# Mutating a minibinder against a flavodoxin domain-containing protein

The target is a flavodoxin domain-containing protein from Eubacteriales.

Target sequence: MKSIIIYESTHHENTKKLVDALAKKHNMKTVSIENAESVDLSEYDIMGLAAGIAFGKFYKRMEEFAAKIPSGKQVFLLYTCGNPSGGYVKSITKMLESNGVKVMGSYGCRGYDTYGPFKLVGGIAKGHPTKEEIDGAVTFYDKISGGE

Starting binder sequence: NEELRELKLIFVNYAIEKFKKAREEYPEDPDEDLYEAVLLEIRNVFNVAIEEGAFNPEYMRIIKSILMTQFDKFTSIQEGIEWAEKYRDELNQ

Backbone model:
């Protein structure tokens, strides 16, 4: 099966750290959300969607891209946030499944955040994602892609 | 306690801004679902801040308790904003 990761990573590149590790380990093509319209989705069987969390959901631009994924594709979700929670993928998962796209699983971890009042203390989750959290994304993918 | 009051103002304004921006960003989402998503994030942020000692953790626990106890009673962003703005105004008296 042929895989691609579409990613949207903003401040501190938290999500990109997960994506880069996965792409290096598995020699995957990665494309930023800004360039995703150039991707021929028919060439890929599995799509990774990787973003941060805003307003308790995946970034809006990533959700809009996900809504265009054709029926019959498989998706896995990667995200960075404060503390990971299944609730953060609720909206995007429901939409994908209603469009006939299989969600293979999701993986989230902490990411360094300086938004709003947290800049007053130099941010929260400094040093996240850790190496262990980044390796956890690779382990997650190995499980969902190699599980028979 | 002036330090606690100032921190209450910081975080109640944070919540108000999150609610208003969420509605602007996701105008087509069902309001109850969007409210639930925003509350999940706000609670998560308090939990991380307390765990790390980002601010005075005793004060953060008090503020989390006040805000989340009230927000959990509501099902809409408008209710959350209305209560939070009233609370903010009381803090400024």
């Amino acid at each position: 099966m042929k895989s691609i990761i579409i990613y949207e990573s903003t401040h501190h590149e938290n999500t990109k750290k997960l994506v880069d590790a996965l792409a290096k380990k598995h020699n995957m093509k990665t494309v930023s959300i800004e360039n995703a319209e150039s991707v021929d989705l028919s060439e890929y069987d599995i799509m990774g969607l990787a973003a941060g969390i805003a307003f308790g959901k995946f970034y809006k631009r990533m959700e809009e891209f996900a809504a265009k994924i054709p029926s019959g594709k498989q998706v896995f979700l990667l995200y960075t946030c404060g503390n990971p929670s299944g609730g953060y993928v609720k909206s995007i998962t429901k939409m994908l499944e209603s469009n006939g796209v299989k969600v293979m699983g999701s993986y989230g971890c902490r990411g360094y955040d300086t938004y709003g009042p947290f800049k007053l203390v130099g941010g929260i989750a400094k040093g996240h994602p850790t190496k262990e959290e980044i390796d956890g994304a690779v382990t997650f993918y190995d499980k969902i892609s190699g599980g028979e | 306690n002036e330090e606690l009051r100032e921190l209450k103002l910081i975080f109640v304004n944070y919540a108000i801004e999150k609610f208003k921006k969420a509605r602007e960003e996701y105008p087509e989402d069902p309001d109850e679902d969007l409210y639930e998503a925003v509350l999940l994030e706000i609670r998560n942020v308090f939990n991380v801040a307390i765990e790390e000692g980002a601010f005075n953790p005793e004060y953060m626990r008090i503020i989390k308790s006040i805000l989340m106890t009230q927000f959990d009673k509501f099902t809409s962003i408008q209710e959350g904003i209305e209560w939070a703005e009233k609370y903010r105004d009381e803090l400024n008296q």

All structures and binding changes described here are computer predictions, not measurements.

## 1. Mutant E52→F

The starting binder is the first parent sequence, the best design so far against which a mutant is compared. Its E52, in helix 2, forms a salt bridge with target R110, touches I124 and hydrogen-bonds to the A125 backbone.

Basically, E52→F pushes predicted binding neither up nor down. Phenylalanine rests against the same target residues, so added packing may offset the lost polar bonds. The parent sequence stays.

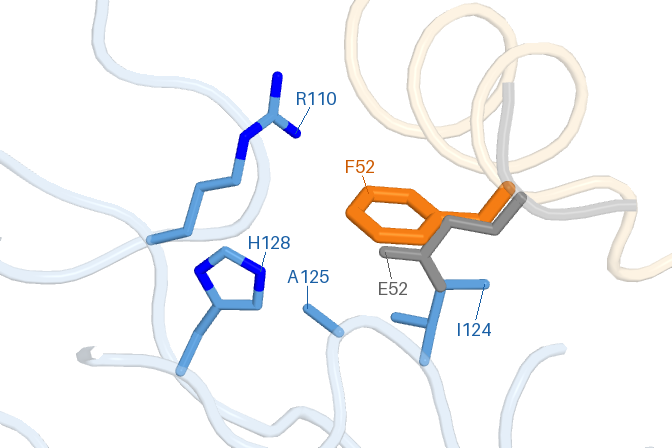
E52→F beside target R110, I124, A125 and H128, with the old side chain gray, the new one orange and target residues blue. In every panel, a dashed line is a polar contact in that particular model; the text follows the consensus of the predictions, so the two can differ.

## 2. Mutant V45→S

Binder V45, also in helix 2, leans on target F118.

According to the structural model, V45→S leaves binding essentially unaffected. Serine still reaches F118, suggesting that this position does not require a hydrophobic side chain. The mutation is not kept.

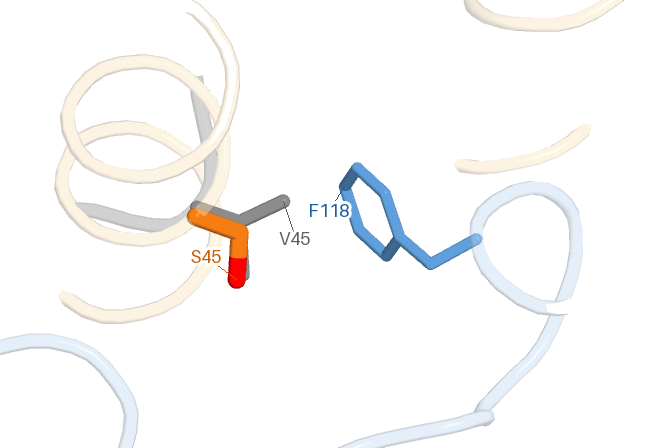
V45→S next to target F118.

## 3. Mutant Y14→V, E41→V, E52→A

Binder Y14, in helix 1, lies against target Y115 and P117. E41, in helix 2, hydrogen-bonds to the backbone of target F55 and G56, while E52 pairs with target R110.

For this variant, the interface is predicted to bind far worse, and no reliable bound arrangement emerges. Removing an aromatic ring and both polar anchors may be too much at once, though the individual costs are unknown. The parent sequence stands.

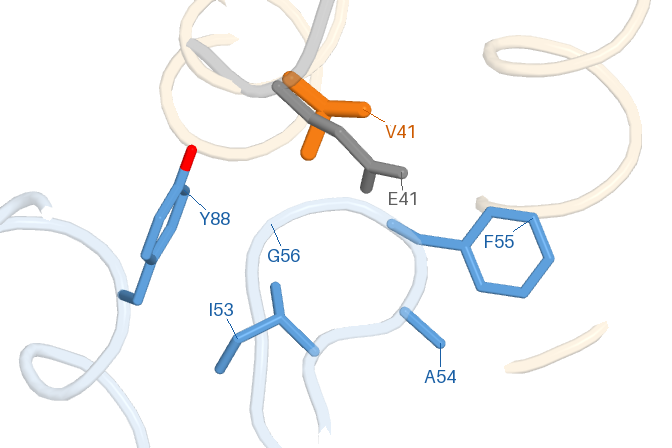
E41→V with target I53, A54, F55, G56 and Y88.

## 4. Mutant A37→S, E41→Q

Binder A37, in helix 2, sits against G56 and K57 in a target loop. One turn along, E41 bonds to that loop's backbone at F55 and G56.

Together, A37→S and E41→Q push predicted binding upward. S37 keeps alanine's contacts, and Q41 adds a hydrogen bond to the target's I53 backbone. An amide can both donate and accept hydrogen bonds, which may suit this loop better than a carboxylate that only accepts. Neither mutation is tested alone, and both enter the parent sequence.

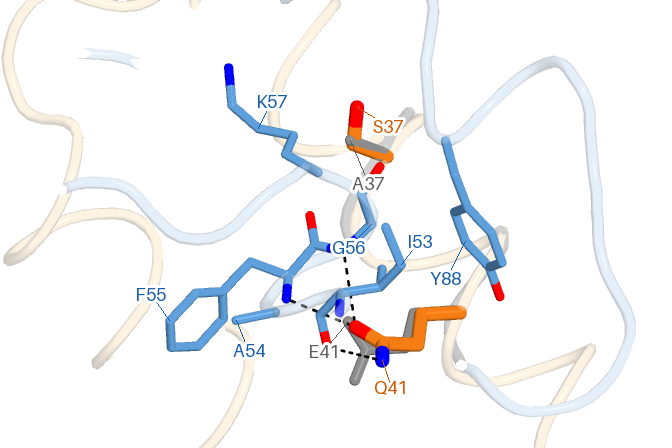
E41→Q and A37→S along target I53 to K57 and Y88.

## 5. Mutant L34→P, L40→D

Both positions lie in the binder's helix 2. L34 only grazes target K57, whereas L40 rests on target G87 and Y88.

According to the structural model, L34→P with L40→D sharply decreases binding, leaving no dependable picture of the complex. Proline may distort the helix, and aspartate puts a charge where leucine covered an aromatic ring. Either could be responsible, and neither is kept.

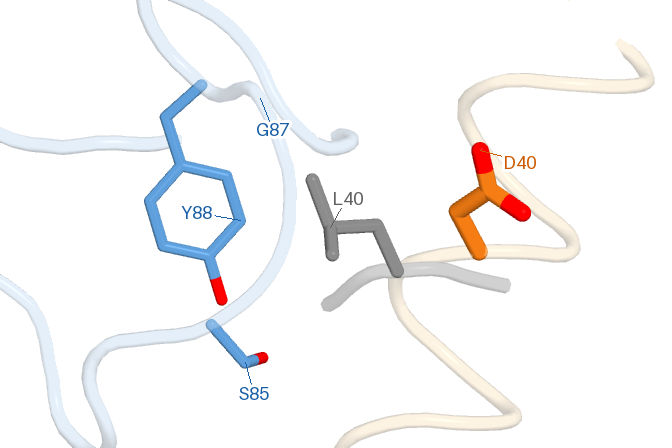
L40→D near target S85, G87 and Y88.

## 6. Mutant K18→F, E51→R

Binder K18, in helix 1, lies against target F55 and Y115. E51, in helix 2, makes a salt bridge with target R110.

For the K18→F, E51→R variant, the modelled interface binds worse. F18 touches the same rings as lysine. R51 gains a hydrogen bond to target N83 but brings positive charge close to R110. Trading attraction for repulsion is a plausible cause, although F18 may contribute. The parent sequence is unchanged.

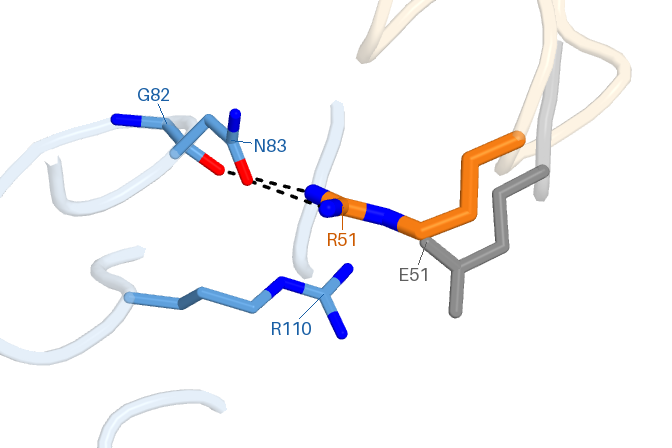
E51→R beside target G82, N83 and R110.

## 7. Mutant K18→M, Q41→Y, E52→F

Binder K18 touches target F55 and Y115, Q41 bonds to the target backbone at I53, F55 and G56, and E52 pairs with target R110.

Overall, these mutations leave predicted binding where it was. M18 retains only target F55. Y41 gives up the hydrogen bonds but spreads over target I53, F55, G56 and Y88, while F52 again covers R110, I124 and A125. Broad aromatic packing may stand in for polar bonds, though gains and losses could be cancelling. Nothing is carried forward.

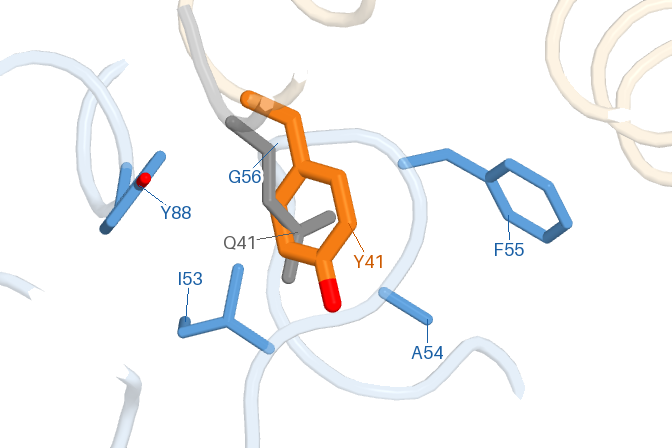
Q41→Y against target I53, A54, F55, G56 and Y88.

## 8. Mutant A22→P

Binder A22, in helix 1, presses against target F55.

According to the structural model, A22→P decreases binding. Proline still touches target F55, but binder E25 loses contact with it. Because proline lacks the backbone NH that helices use for hydrogen bonding, it probably disturbs this stretch. Alanine stays.

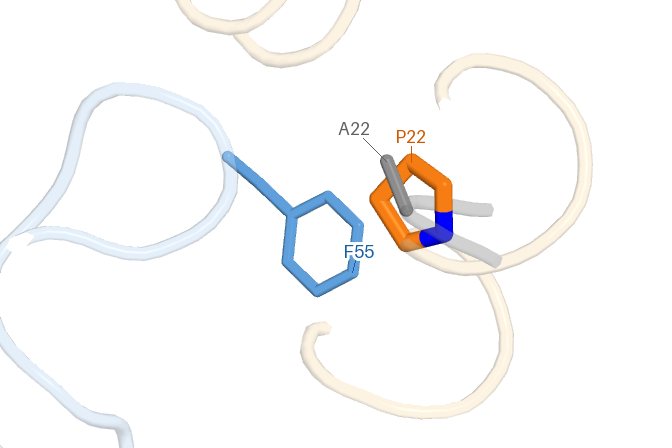
A22→P next to target F55.

## 9. Mutant Q41→L

Binder Q41 hydrogen-bonds to the backbone of target I53, F55 and G56.

For the Q41→L variant, the interface is expected to bind worse. Leucine touches only target F55. It offers neither glutamine's hydrogen bonds nor tyrosine's wide coverage, which likely explains the drop. The parent sequence keeps glutamine.

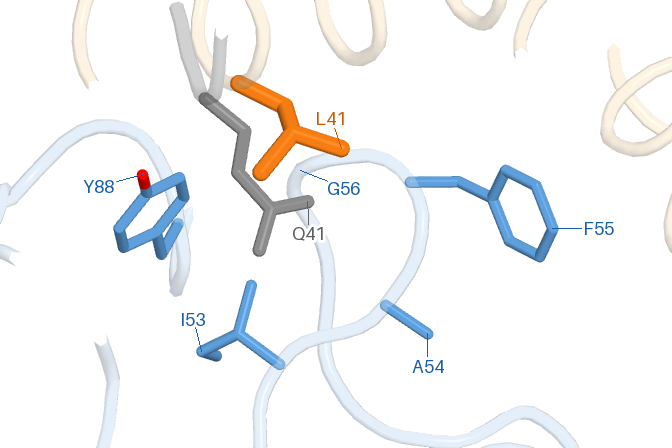
Q41→L with target I53, A54, F55, G56 and Y88.

## 10. Mutant V48→Q

Binder V48, in helix 2, nestles among target G82, N83, R110 and I124.

Basically, V48→Q pushes predicted binding steeply downward. Glutamine loses the R110 contact and forms no hydrogen bond to the target. Binder Q41 and N44 also lose their bonds to the target backbone at I53 and N83, respectively. A longer, polar side chain seems to fit this spot poorly and unsettle the helix's other contacts. Valine remains.

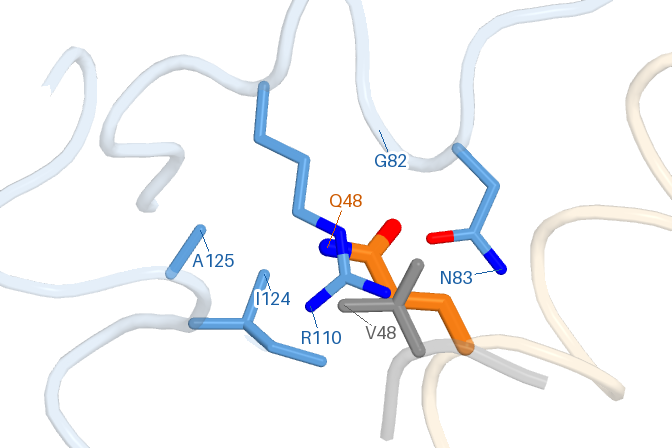
V48→Q among target G82, N83, R110, I124 and A125.

## 11. Mutant A22→I, D29→N

Binder A22 touches target F55, and D29, in the loop after helix 1, forms a salt bridge with target K57.

According to the structural model, A22→I with D29→N greatly decreases binding. I22 still meets target F55, but uncharged N29 only brushes K57. The lost salt bridge, crowding by the branched isoleucine, or both could be the cause. The mutant is set aside.

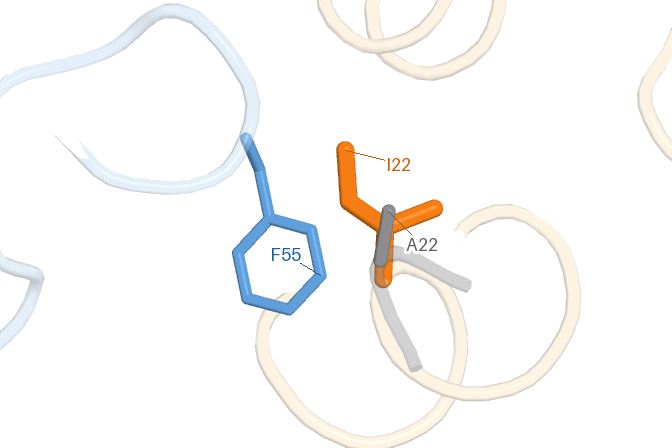
A22→I next to target F55.

## 12. Mutant K18→R

Binder K18 lies against the rings of target F55 and Y115.

For the K18→R variant, the modelled interface binds better. Arginine keeps both contacts and adds a hydrogen bond to Y115. Binder E17 also gains a bond to Y115, and binder S37 gains one to the target's F55 backbone. Arginine's flat guanidinium group probably helps because it can both lie against rings and donate hydrogen bonds. R18 joins the parent sequence.

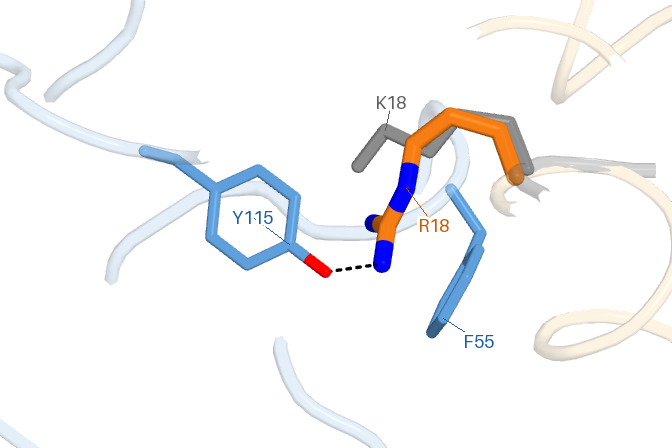
K18→R with target F55 and Y115.

## 13. Mutant N44→D, V45→E, P57→V

Binder N44, in helix 2, hydrogen-bonds to target Y88 and the N83 backbone. V45 touches target F118, while binder P57, in helix 3, has no lasting target contact.

Taken together, these mutations push predicted binding upward. D44 keeps asparagine's bonds and adds others to the target's G82 backbone and N83 side chain. E45 touches target F118 and I124, though it sits near the similarly charged D113, and V57 makes no steady contact. The richer network around D44 is a likely explanation, but no mutant isolates it. All three pass into the parent sequence.

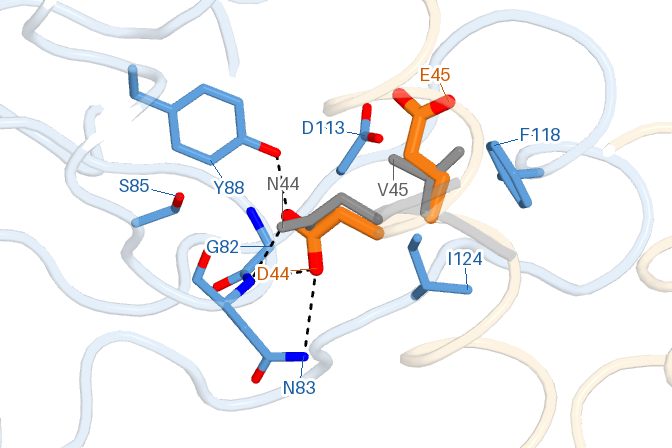
N44→D and V45→E with target G82, N83, S85, Y88, D113, F118 and I124.

## 14. Mutant F11→W, Y14→L

In helix 1, binder F11 rests on target P117 and F118, and Y14 covers those residues plus Y115.

According to the structural model, F11→W with Y14→L decreases binding. W11 loses target P117, L14 loses target F118, and binder R18 no longer bonds to Y115. The original rings appear to match this hydrophobic patch better, so both stay.

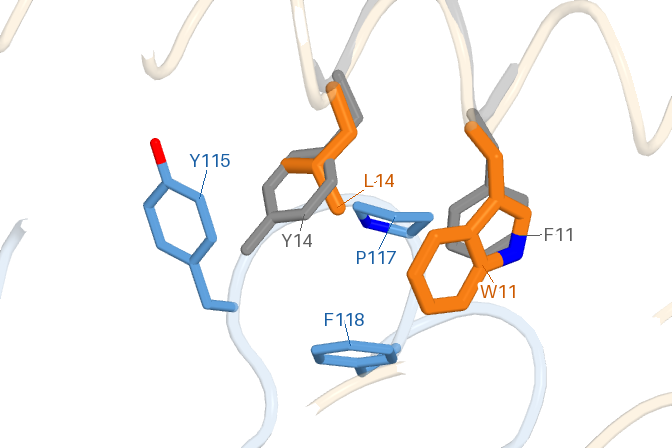
Y14→L and F11→W beside target Y115, P117 and F118.

## 15. Mutant L40→W, E45→V, F55→L

Binder L40 touches target G87 and Y88, and E45 touches target F118 and I124. The binder's own F55, in the loop after helix 2, lies on target F118, L120 and V121.

For this variant, the interface is predicted to bind worse. W40 loses target G87, V45 loses I124, and L55 loses L120. Thinner packing may explain the decline, but it cannot be assigned to one position. The parent sequence is retained.

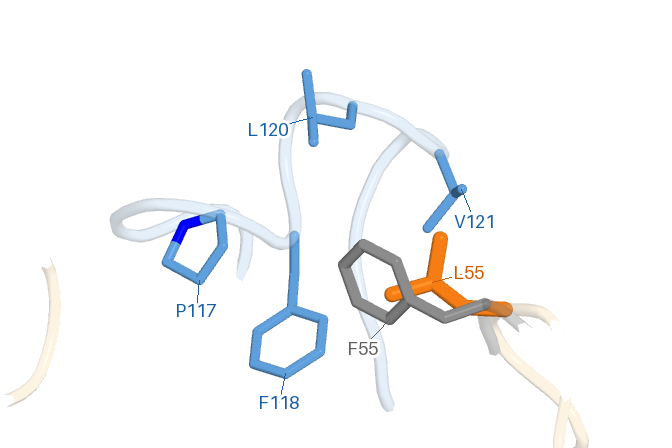
Binder F55→L near target P117, F118, L120 and V121.

## 16. Mutant Y26→V, V48→L

Binder Y26, just after helix 1, touches target F55, K57 and K60 and hydrogen-bonds to the K60 backbone. V48 meets target G82, R110 and I124.

Basically, Y26→V with V48→L pushes predicted binding downward. V26 reaches only target F55. L48 keeps valine's contacts and adds target A125, but binder R18 loses its hold on target F55 and Y115. Losing tyrosine's reach may matter, as may extra bulk at position 48. Neither mutation is adopted.

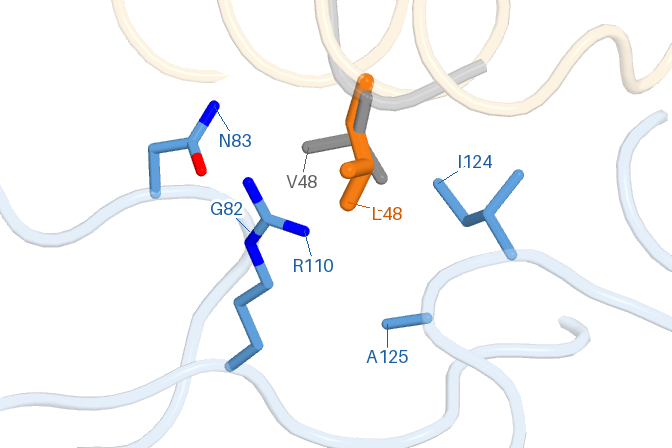
V48→L among target G82, N83, R110, I124 and A125.

## 17. Mutant S37→T, E45→W

Binder S37 bonds to the target's F55 backbone and touches G56 and K57. E45 lies against target F118 and I124, close to D113.

According to the structural model, S37→T with E45→W leaves binding about the same. Threonine reproduces serine's contacts, and tryptophan spreads over target C81, G82, D113, F118 and I124. The wider contact brings no net gain, again suggesting that position 45 is tolerant. The parent sequence stays.

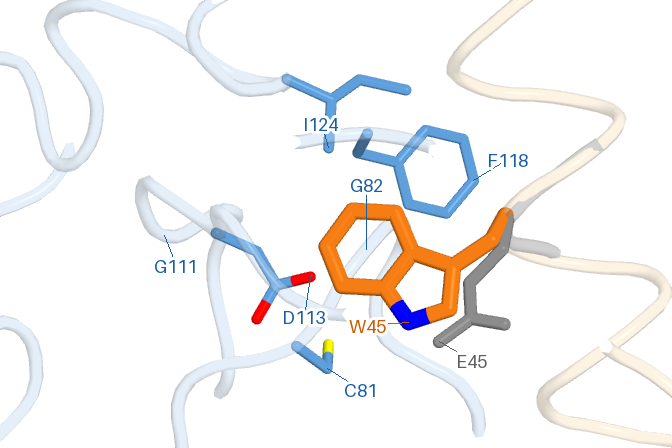
E45→W with target C81, G82, G111, D113, F118 and I124.

## 18. Mutant Q41→E, E52→A

Binder Q41 bonds to the backbone of target I53, F55 and G56. E52 pairs with target R110 and bonds to the A125 backbone.

For the Q41→E, E52→A variant, the modelled interface binds worse. E41 keeps the bonds to target F55 and G56 but loses the one to I53. A52 has no lasting contact and, unlike phenylalanine, offers no packing in exchange for the salt bridge. Both losses probably contribute, and the mutant is dropped.

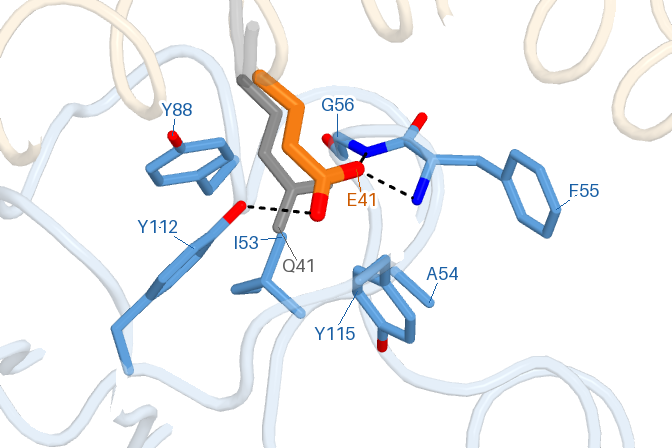
Q41→E with target I53 to G56, Y88, Y112 and Y115.

## The resulting binder

The best design carries K18→R, A37→S, E41→Q, N44→D, V45→E and P57→V. It is predicted to bind far better than the starting binder, and its interface is modelled with confidence.

Final binder sequence: NEELRELKLIFVNYAIERFKKAREEYPEDPDEDLYESVLLQIRDEFNVAIEEGAFNVEYMRIIKSILMTQFDKFTSIQEGIEWAEKYRDELNQ

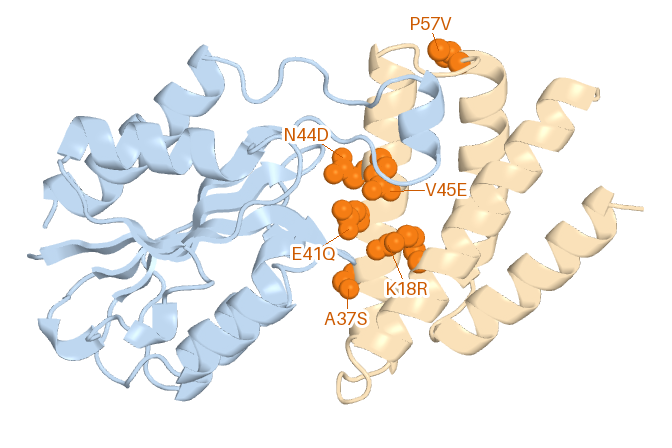
The final complex, with the target pale blue, the binder pale orange and side chains that differ from the start as orange spheres.

## What this target wants from a binder

The predictions favor a helix 2 that hydrogen-bonds to the target's loop backbones. Binder Q41 and a small hydroxyl side chain at 37 serve the target's I53 to G56 stretch, while D44 serves G82, N83 and Y88. These residues arrived in combinations, so their separate shares are uncertain. Position 48 favors compact, hydrophobic valine, whereas 45 tolerates varied sizes and polarities.

Around this center, the predictions favor keeping binder F11, Y14 and F55 on the hydrophobic patch around target F118, and L40 on target Y88. They also favor R18 against target F55 and Y115, small A22 against target F55, and Y26 reaching target K60. Acidic binder residues complement the target's positive charges, with D29 facing K57 and E51 and E52 facing R110, although phenylalanine can substitute at 52.

The clearest things to avoid, each predicted to weaken binding on its own, are glutamine at binder position 48, leucine at 41 and proline at 22. Combined mutants also argue against shrinking the interface's aromatic side chains, placing a charge at 40, neutralizing D29 or setting a positive charge beside target R110.